# Designing a nanobody against a Dabb family protein

The target was a Dabb family protein from Alphaproteobacteria.

Target sequence: MSFRHITLVRFKPELTEAERLAYATAVIALHRDKGREVAAAPNVGSGPNHYDFAATVDFPDEAAFRAYIASPEHKAYVENFGKPMVDQLAVIQQII

Starting nanobody, numbered sequentially along the chain: EVQLVESGGGLVQAGGSLRLSCVASGITAATEAYAWYRQPPGNERDWVATIFLGNTFYADSVKGRFTVSRDNAKNTLYLQMNSLEPEDTATYYCWDYRHRIWGQGTLVTVSS

In silico complex, binder last:
């Protein structure tokens, strides 16, 4: 694995625990179905600078990441989960 | 105007099966992710199952007994419920993730 994409999510305040679980489950399934390494879990820390949830996905290279971003599956994920559920989003990509 | 309409609820004996339908129309017909929730009498609404682009996810309490599916040509979401137990008694709702819209609900009663 050589290209790591990390997403930090702060959920909209009205989201229930069940909706947060659905978000996490969808992220995991979206990437696992394509054979990508994915780790996703809620925040267990505290403080004003903490986000609610993080997902880490490893792609074989940057081209694979760009193909995912342009994919219809990514668009559907954004429209059905991202936009309705996420208040703030932060992202980083790393070479590992 | 109601854009998600559930049907197929009723009275069924424990061990039996029931298939619920949810017809999506208008803006909900274009949505790619839907869920089934249920509200047992006197309790909060609980997540049951989600379908997103052919991927299905289930609450632990229903895994192996319930199957969610969608017929895109009919804009209809289904919940096949098998091996029903009295604890499955609830009003069942469909949910549009994209627009955050509920249906009106359909009552399922499971008797022993």
């Amino acid at each position: 694995m050589s290209f790591r994409h990390i997403t930090l999510v702060r959920f909209k305040p009205e989201l229930t625990e069940a909706e947060r679980l659905a978000y996490a489950t969808a992220v995991i399934a979206l990437h696992r179905d394509k054979g990508r390494e994915v780790a996703a879990a809620p925040n267990v820390g505290s403080g004003p600078n903490h986000y609610d949830f993080a997902a880490t996905v490893d792609f074989p290279d940057e081209a694979a990441f760009r193909a995912y971003i342009a994919s219809p599956e990514h668009k559907a994920y954004v429209e059905n989960f991202g936009k309705p559920m996420v208040d703030q989003l932060a992202v980083i990509q790393q070479i590992i | 105007e109601v854009q998600l309409v559930e049907s197929g609820g009723g009275l069924v004996q424990a061990g039996g099966s029931l298939r619920l339908s949810c017809v999506a129309s208008g803006i909900t017909a274009a949505t790619e992710a839907y869920a089934w929730y249920r509200q047992p009498p006197g309790n909060e609404r609980d997540w049951v199952a989600t379908i997103f682009l052919g991927n299905t996810f289930y609450a632990d309490s229903v895994k192996g007994r319930f199957t969610v599916s969608r017929d895109n040509a009919k804009n209809t979401l289904y919940l096949q419920m098998n091996s029903l137990e009295p604890e499955d008694t609830a009003t069942y709702y469909c949910w549009d993730y994209r627009h955050r819209i509920w249906g009106q609900g359909t009552l399922v009663t499971v008797s022993s």

Every structure and binding outcome described here was predicted by computation, not measured.

## A33L

With the replacement A33L in CDR1, the nanobody was predicted to bind far less readily. Ala33 had rested against the target's Asn80 and Phe81, making a backbone hydrogen bond to Asn80. The leucine design could not be placed reliably on the target, perhaps because this spot lacked room for a larger side chain.

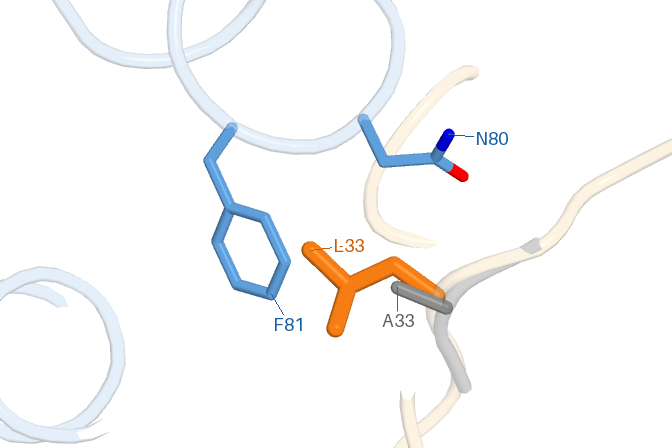
A33L laid onto the earlier design's pose near target Asn80 and Phe81, with the old side chain gray, the new one orange and target residues blue. Each close-up shows one of several predicted models, with close polar atoms joined by dashes; the text counts only contacts that most of the models share.

## Y97I

Y97I, in CDR3, fell below the current lead in predicted binding. Tyr97 had touched the target's Ala22, Asn80, Phe81 and Met85, whereas isoleucine reached only the last two. Binder Glu32 also lost its hydrogen bonds to Asn80, although Thr31 gained one. The ring probably spanned this patch better than a short, branched side chain.

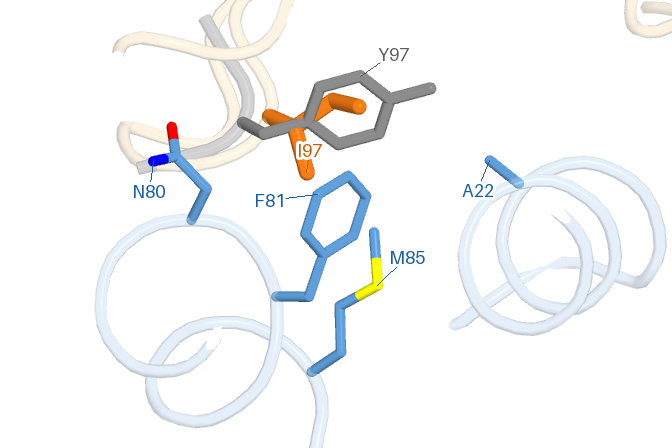
Y97I with target Ala22, Asn80, Phe81 and Met85.

## A33V and L53V

Together, A33V and L53V were strongly unfavorable for predicted binding. Leu53, in CDR2, had lain against the target's Glu73 and Ala76, but this design yielded no dependable model of the complex. Crowding at position 33 was plausible, though the two effects could not be separated.

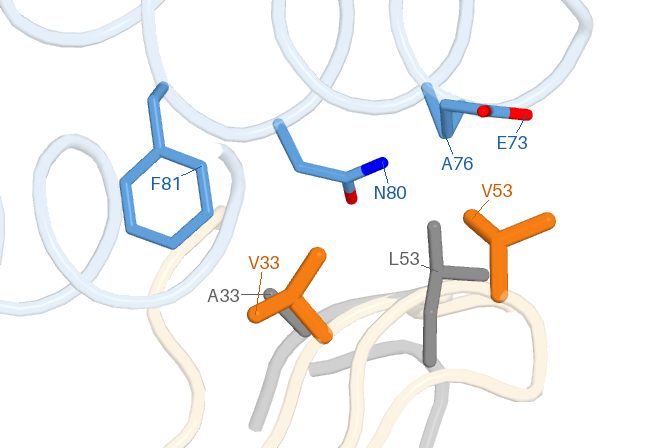
A33V and L53V with target Glu73, Ala76, Asn80 and Phe81.

## F57Y

Carrying F57Y in CDR2, the nanobody was expected to bind about as before. Either ring covered the target's Thr25 and Ala29, so the added hydroxyl seemed to offer little. Binder Glu32 lost a hydrogen bond to Asn80, and the current lead kept Phe57.

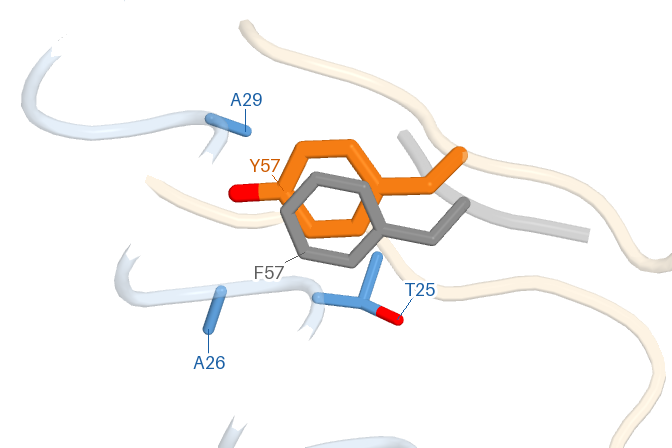
F57Y with target Thr25, Ala26 and Ala29.

## Y97R

The prediction placed Y97R far below the current lead. Tyrosine's contacts gave way to an uncertain binding position. A flexible, charged arginine was probably a poor substitute for a ring beside the target's nonpolar Phe81 and Met85.

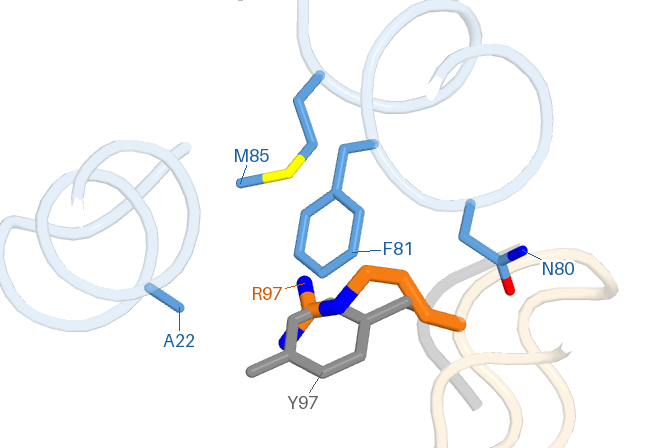
Y97R with target Ala22, Asn80, Phe81 and Met85.

## N55T

N55T, in CDR2, was favorable for predicted binding and became the current lead. Asparagine and threonine both formed a hydrogen bond to the target's Asp33, so the contacts did not explain the gain.

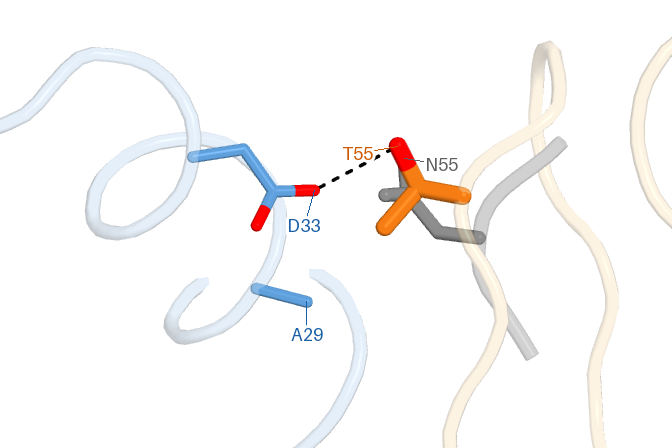
N55T with target Ala29 and Asp33.

## L53G

With L53G, the nanobody was predicted to bind less readily. Leucine had covered the target's Glu73 and Ala76, while glycine made no lasting contact. Removing the side chain presumably sacrificed useful packing and may have loosened the loop.

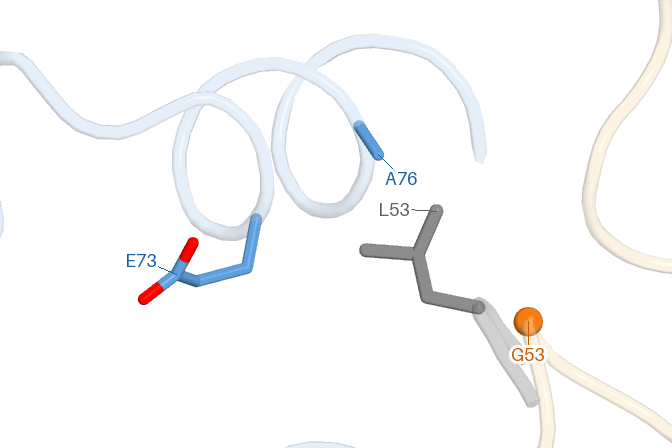
L53G with target Glu73 and Ala76.

## E32H and A33M

The CDR1 pair E32H and A33M came out far below the current lead in predicted binding. In that lead, Glu32 only grazed the target's Asn80, while Ala33 sat against Asn80 and Phe81. The new design had no trustworthy bound arrangement. Excess bulk at position 33 again fitted, but histidine could also have contributed.

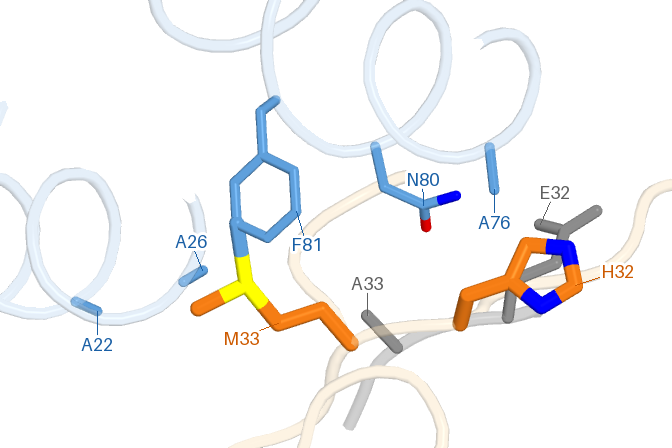
E32H and A33M with target Ala22, Ala26, Ala76, Asn80 and Phe81.

## E32D

E32D alone was roughly neutral for predicted binding and was not kept. Where glutamate had brushed the target's Asn80, the shorter aspartate touched Ala76 and made hydrogen bonds to Asn80, one involving backbone. These extra contacts brought no clear benefit.

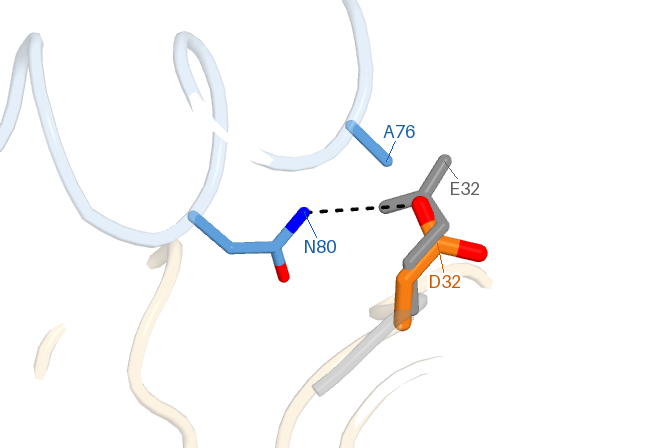
E32D with target Ala76 and Asn80.

## R98H

With R98H in CDR3, the nanobody was expected to bind less readily. Arg98 had touched the target's Glu79 and Asn80, forming a salt bridge with Glu79. Histidine still touched Glu79 and hydrogen-bonded to its backbone, while binder Ala30 gained a backbone hydrogen bond to Asn80. These apparently did not make up for losing a long, positively charged side chain.

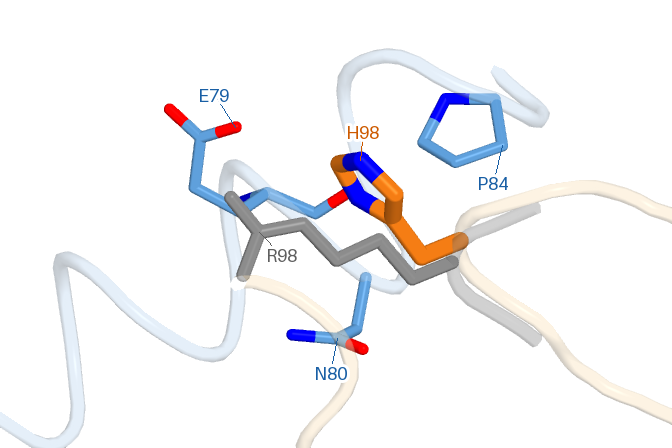
R98H with target Glu79, Asn80 and Pro84.

## R100Y

R100Y, also in CDR3, ranked far below the current lead in predicted binding. Arg100 had formed a salt bridge with the target's Glu19 and leaned against Pro84. With tyrosine, the complex could not be modelled convincingly, suggesting that a neutral ring could not stand in for the charge pairing.

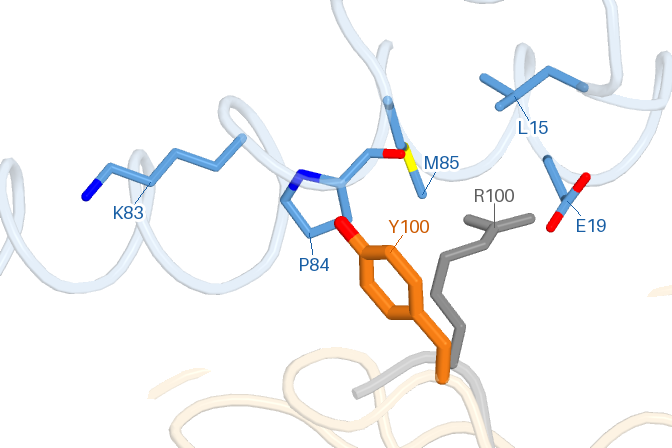
R100Y laid onto the earlier design's pose, with target Leu15, Glu19, Lys83, Pro84 and Met85.

## Y34R and R98K

Y34R and R98K together were strongly favorable for predicted binding, and both entered the current lead. Position 34, in CDR1, made no persistent target contact with either side chain. Lys98 touched the target's Asn80 but lacked arginine's salt bridge to Glu79, so that bridge was evidently dispensable here.

Elsewhere, the binder's framework residues Tyr37 and Trp47 gained contacts with the target's Glu19 and Ala18, respectively. Binder Phe52 reached Leu30, while Tyr97 left Ala22. A small shift in how the nanobody sat may have helped, but neither replacement could be credited alone.

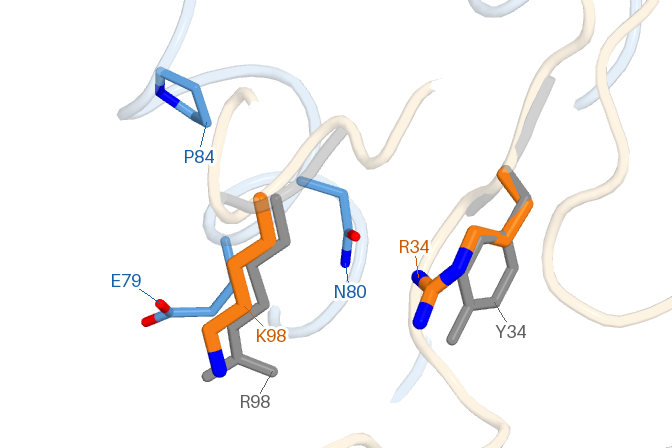
Y34R and R98K with target Glu79, Asn80 and Pro84.

## T55H

Given T55H, the nanobody was predicted to bind less readily. By now, Thr55 nestled against the target's Ala29, Leu30 and Asp33 while hydrogen-bonding to Asp33. Histidine lost that bond and the Leu30 contact. Binder Tyr37 and Trp47 also lost contacts, although Phe52, Tyr97 and Lys98 gained some. Compact threonine seemed to fit this site better than a ring.

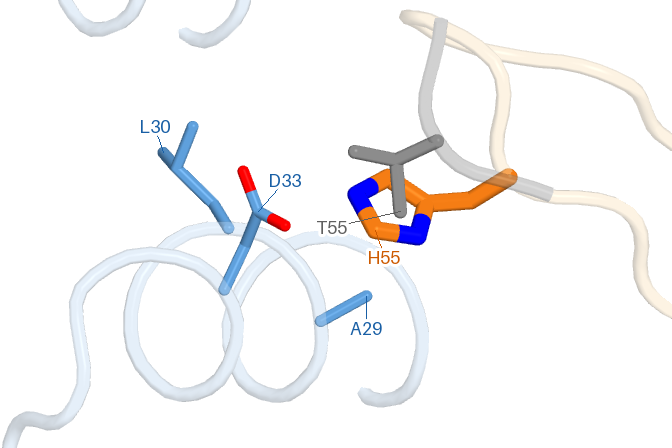
T55H with target Ala29, Leu30 and Asp33.

## H99R

The prediction placed H99R, in CDR3, above the current lead, and the replacement was carried forward. Neither side chain engaged the target consistently, and binder Arg100 lost a hydrogen bond to the backbone of the target's Pro84. The contacts left this improvement unexplained.

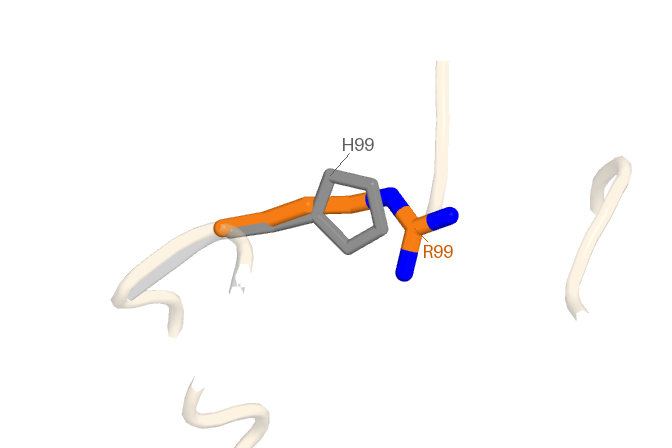
H99R, with no target residue close enough to be drawn.

## R100N

R100N was strongly unfavorable for predicted binding. Where arginine had engaged the target's Glu19 and Pro84, the short, neutral asparagine left the nanobody without a well-defined placement. Since tyrosine had fared similarly, this position probably needed arginine's combination of reach and charge.

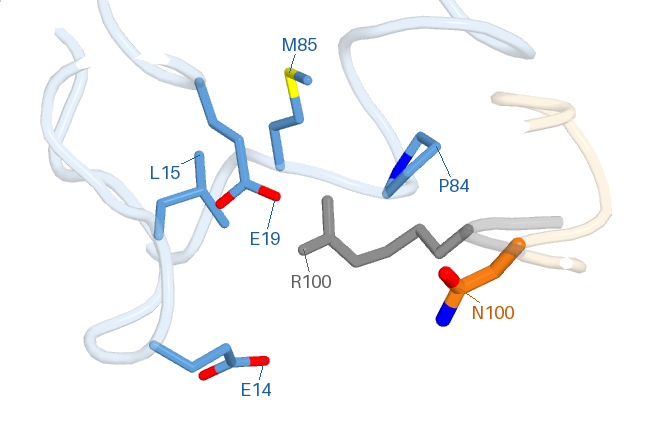
R100N with target Glu14, Leu15, Glu19, Pro84 and Met85.

## A33S

With A33S, the nanobody was expected to bind far less readily. Yet serine kept alanine's contacts with the target's Asn80 and Phe81, including the backbone hydrogen bond. Binder Thr31 gained a backbone hydrogen bond to Asn80, and Tyr97 traded Met85 for Ala22. These shifts did not readily explain so large a drop. Taken with the bulkier replacements, the result suggested that position 33 needed to be both small and nonpolar.

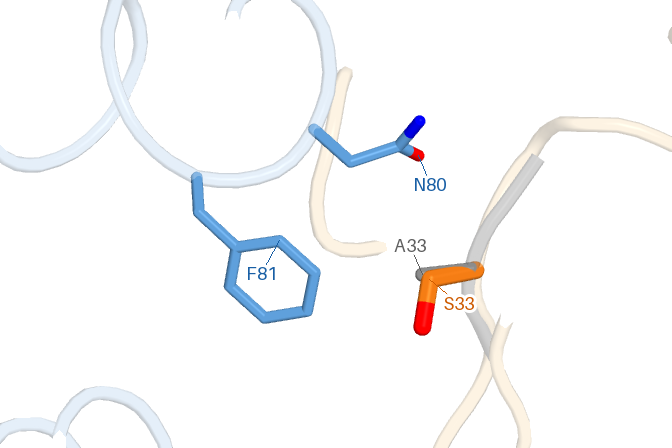
A33S with target Asn80 and Phe81.

## Y97W

Y97W fell far below the current lead in predicted binding. Tryptophan kept tyrosine's contacts with the target's Asn80, Phe81 and Met85 and added Glu19 and Ala22. However, binder Tyr37 lost Ala18 and Glu19, and Trp47 lost Ala18. The larger ring may have pushed the framework away. With isoleucine and arginine also faring worse, both ring shape and size appeared to matter.

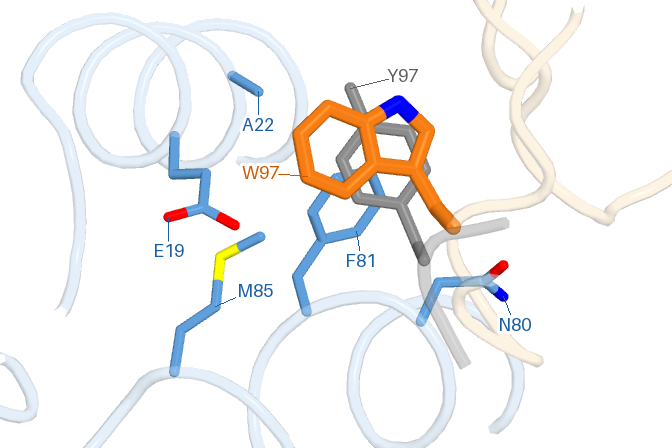
Y97W with target Glu19, Ala22, Asn80, Phe81 and Met85.

## The final design

The best design combined Y34R, N55T, R98K and H99R. Its predicted binding was far better than that of the starting nanobody, and its interface was modelled with confidence.

Final sequence: EVQLVESGGGLVQAGGSLRLSCVASGITAATEARAWYRQPPGNERDWVATIFLGTTFYADSVKGRFTVSRDNAKNTLYLQMNSLEPEDTATYYCWDYKRRIWGQGTLVTVSS

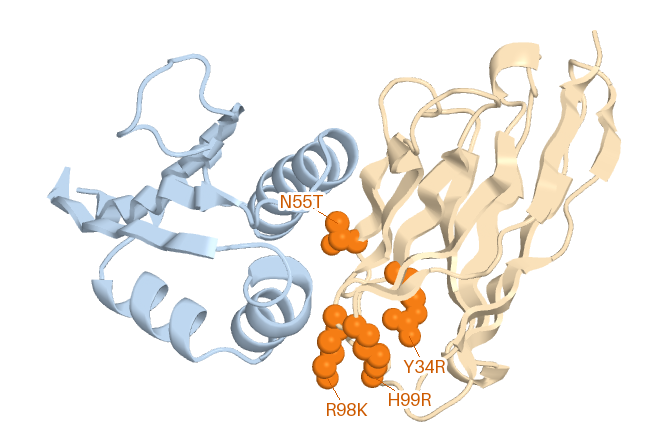
The final complex, with the target pale blue, the nanobody pale orange and the side chains that differ from the start shown as orange spheres.

## What this target wants from a binder

The predictions favored a close fit around the target's Asn80 and Phe81, supplied by a small, nonpolar Ala33 and the rings of Tyr97 and Phe52. They also favored a long, positive Arg100 paired with the target's Glu19.

Along the target's helices, the preferred binder had Leu53 against Glu73 and Ala76, a compact Thr55 hydrogen-bonded to Asp33, and phenylalanine or tyrosine at position 57 over Thr25 and Ala29. Framework Tyr37 and Trp47 covered the stretch from Ala18 to Thr25, although they, like Phe52, were never varied. Arg99 and the pair of Arg34 and Lys98 were favored for less clear reasons, while position 32 accepted either acidic residue.

The predictions argued against added bulk or polarity at binder position 33, a smaller, larger or charged substitute for Tyr97, and a neutral residue at 100. They also disfavored glycine at 53 and histidine at 55 or 98. Extra contacts alone did not ensure better predicted binding, particularly when they came at the expense of the surrounding interface.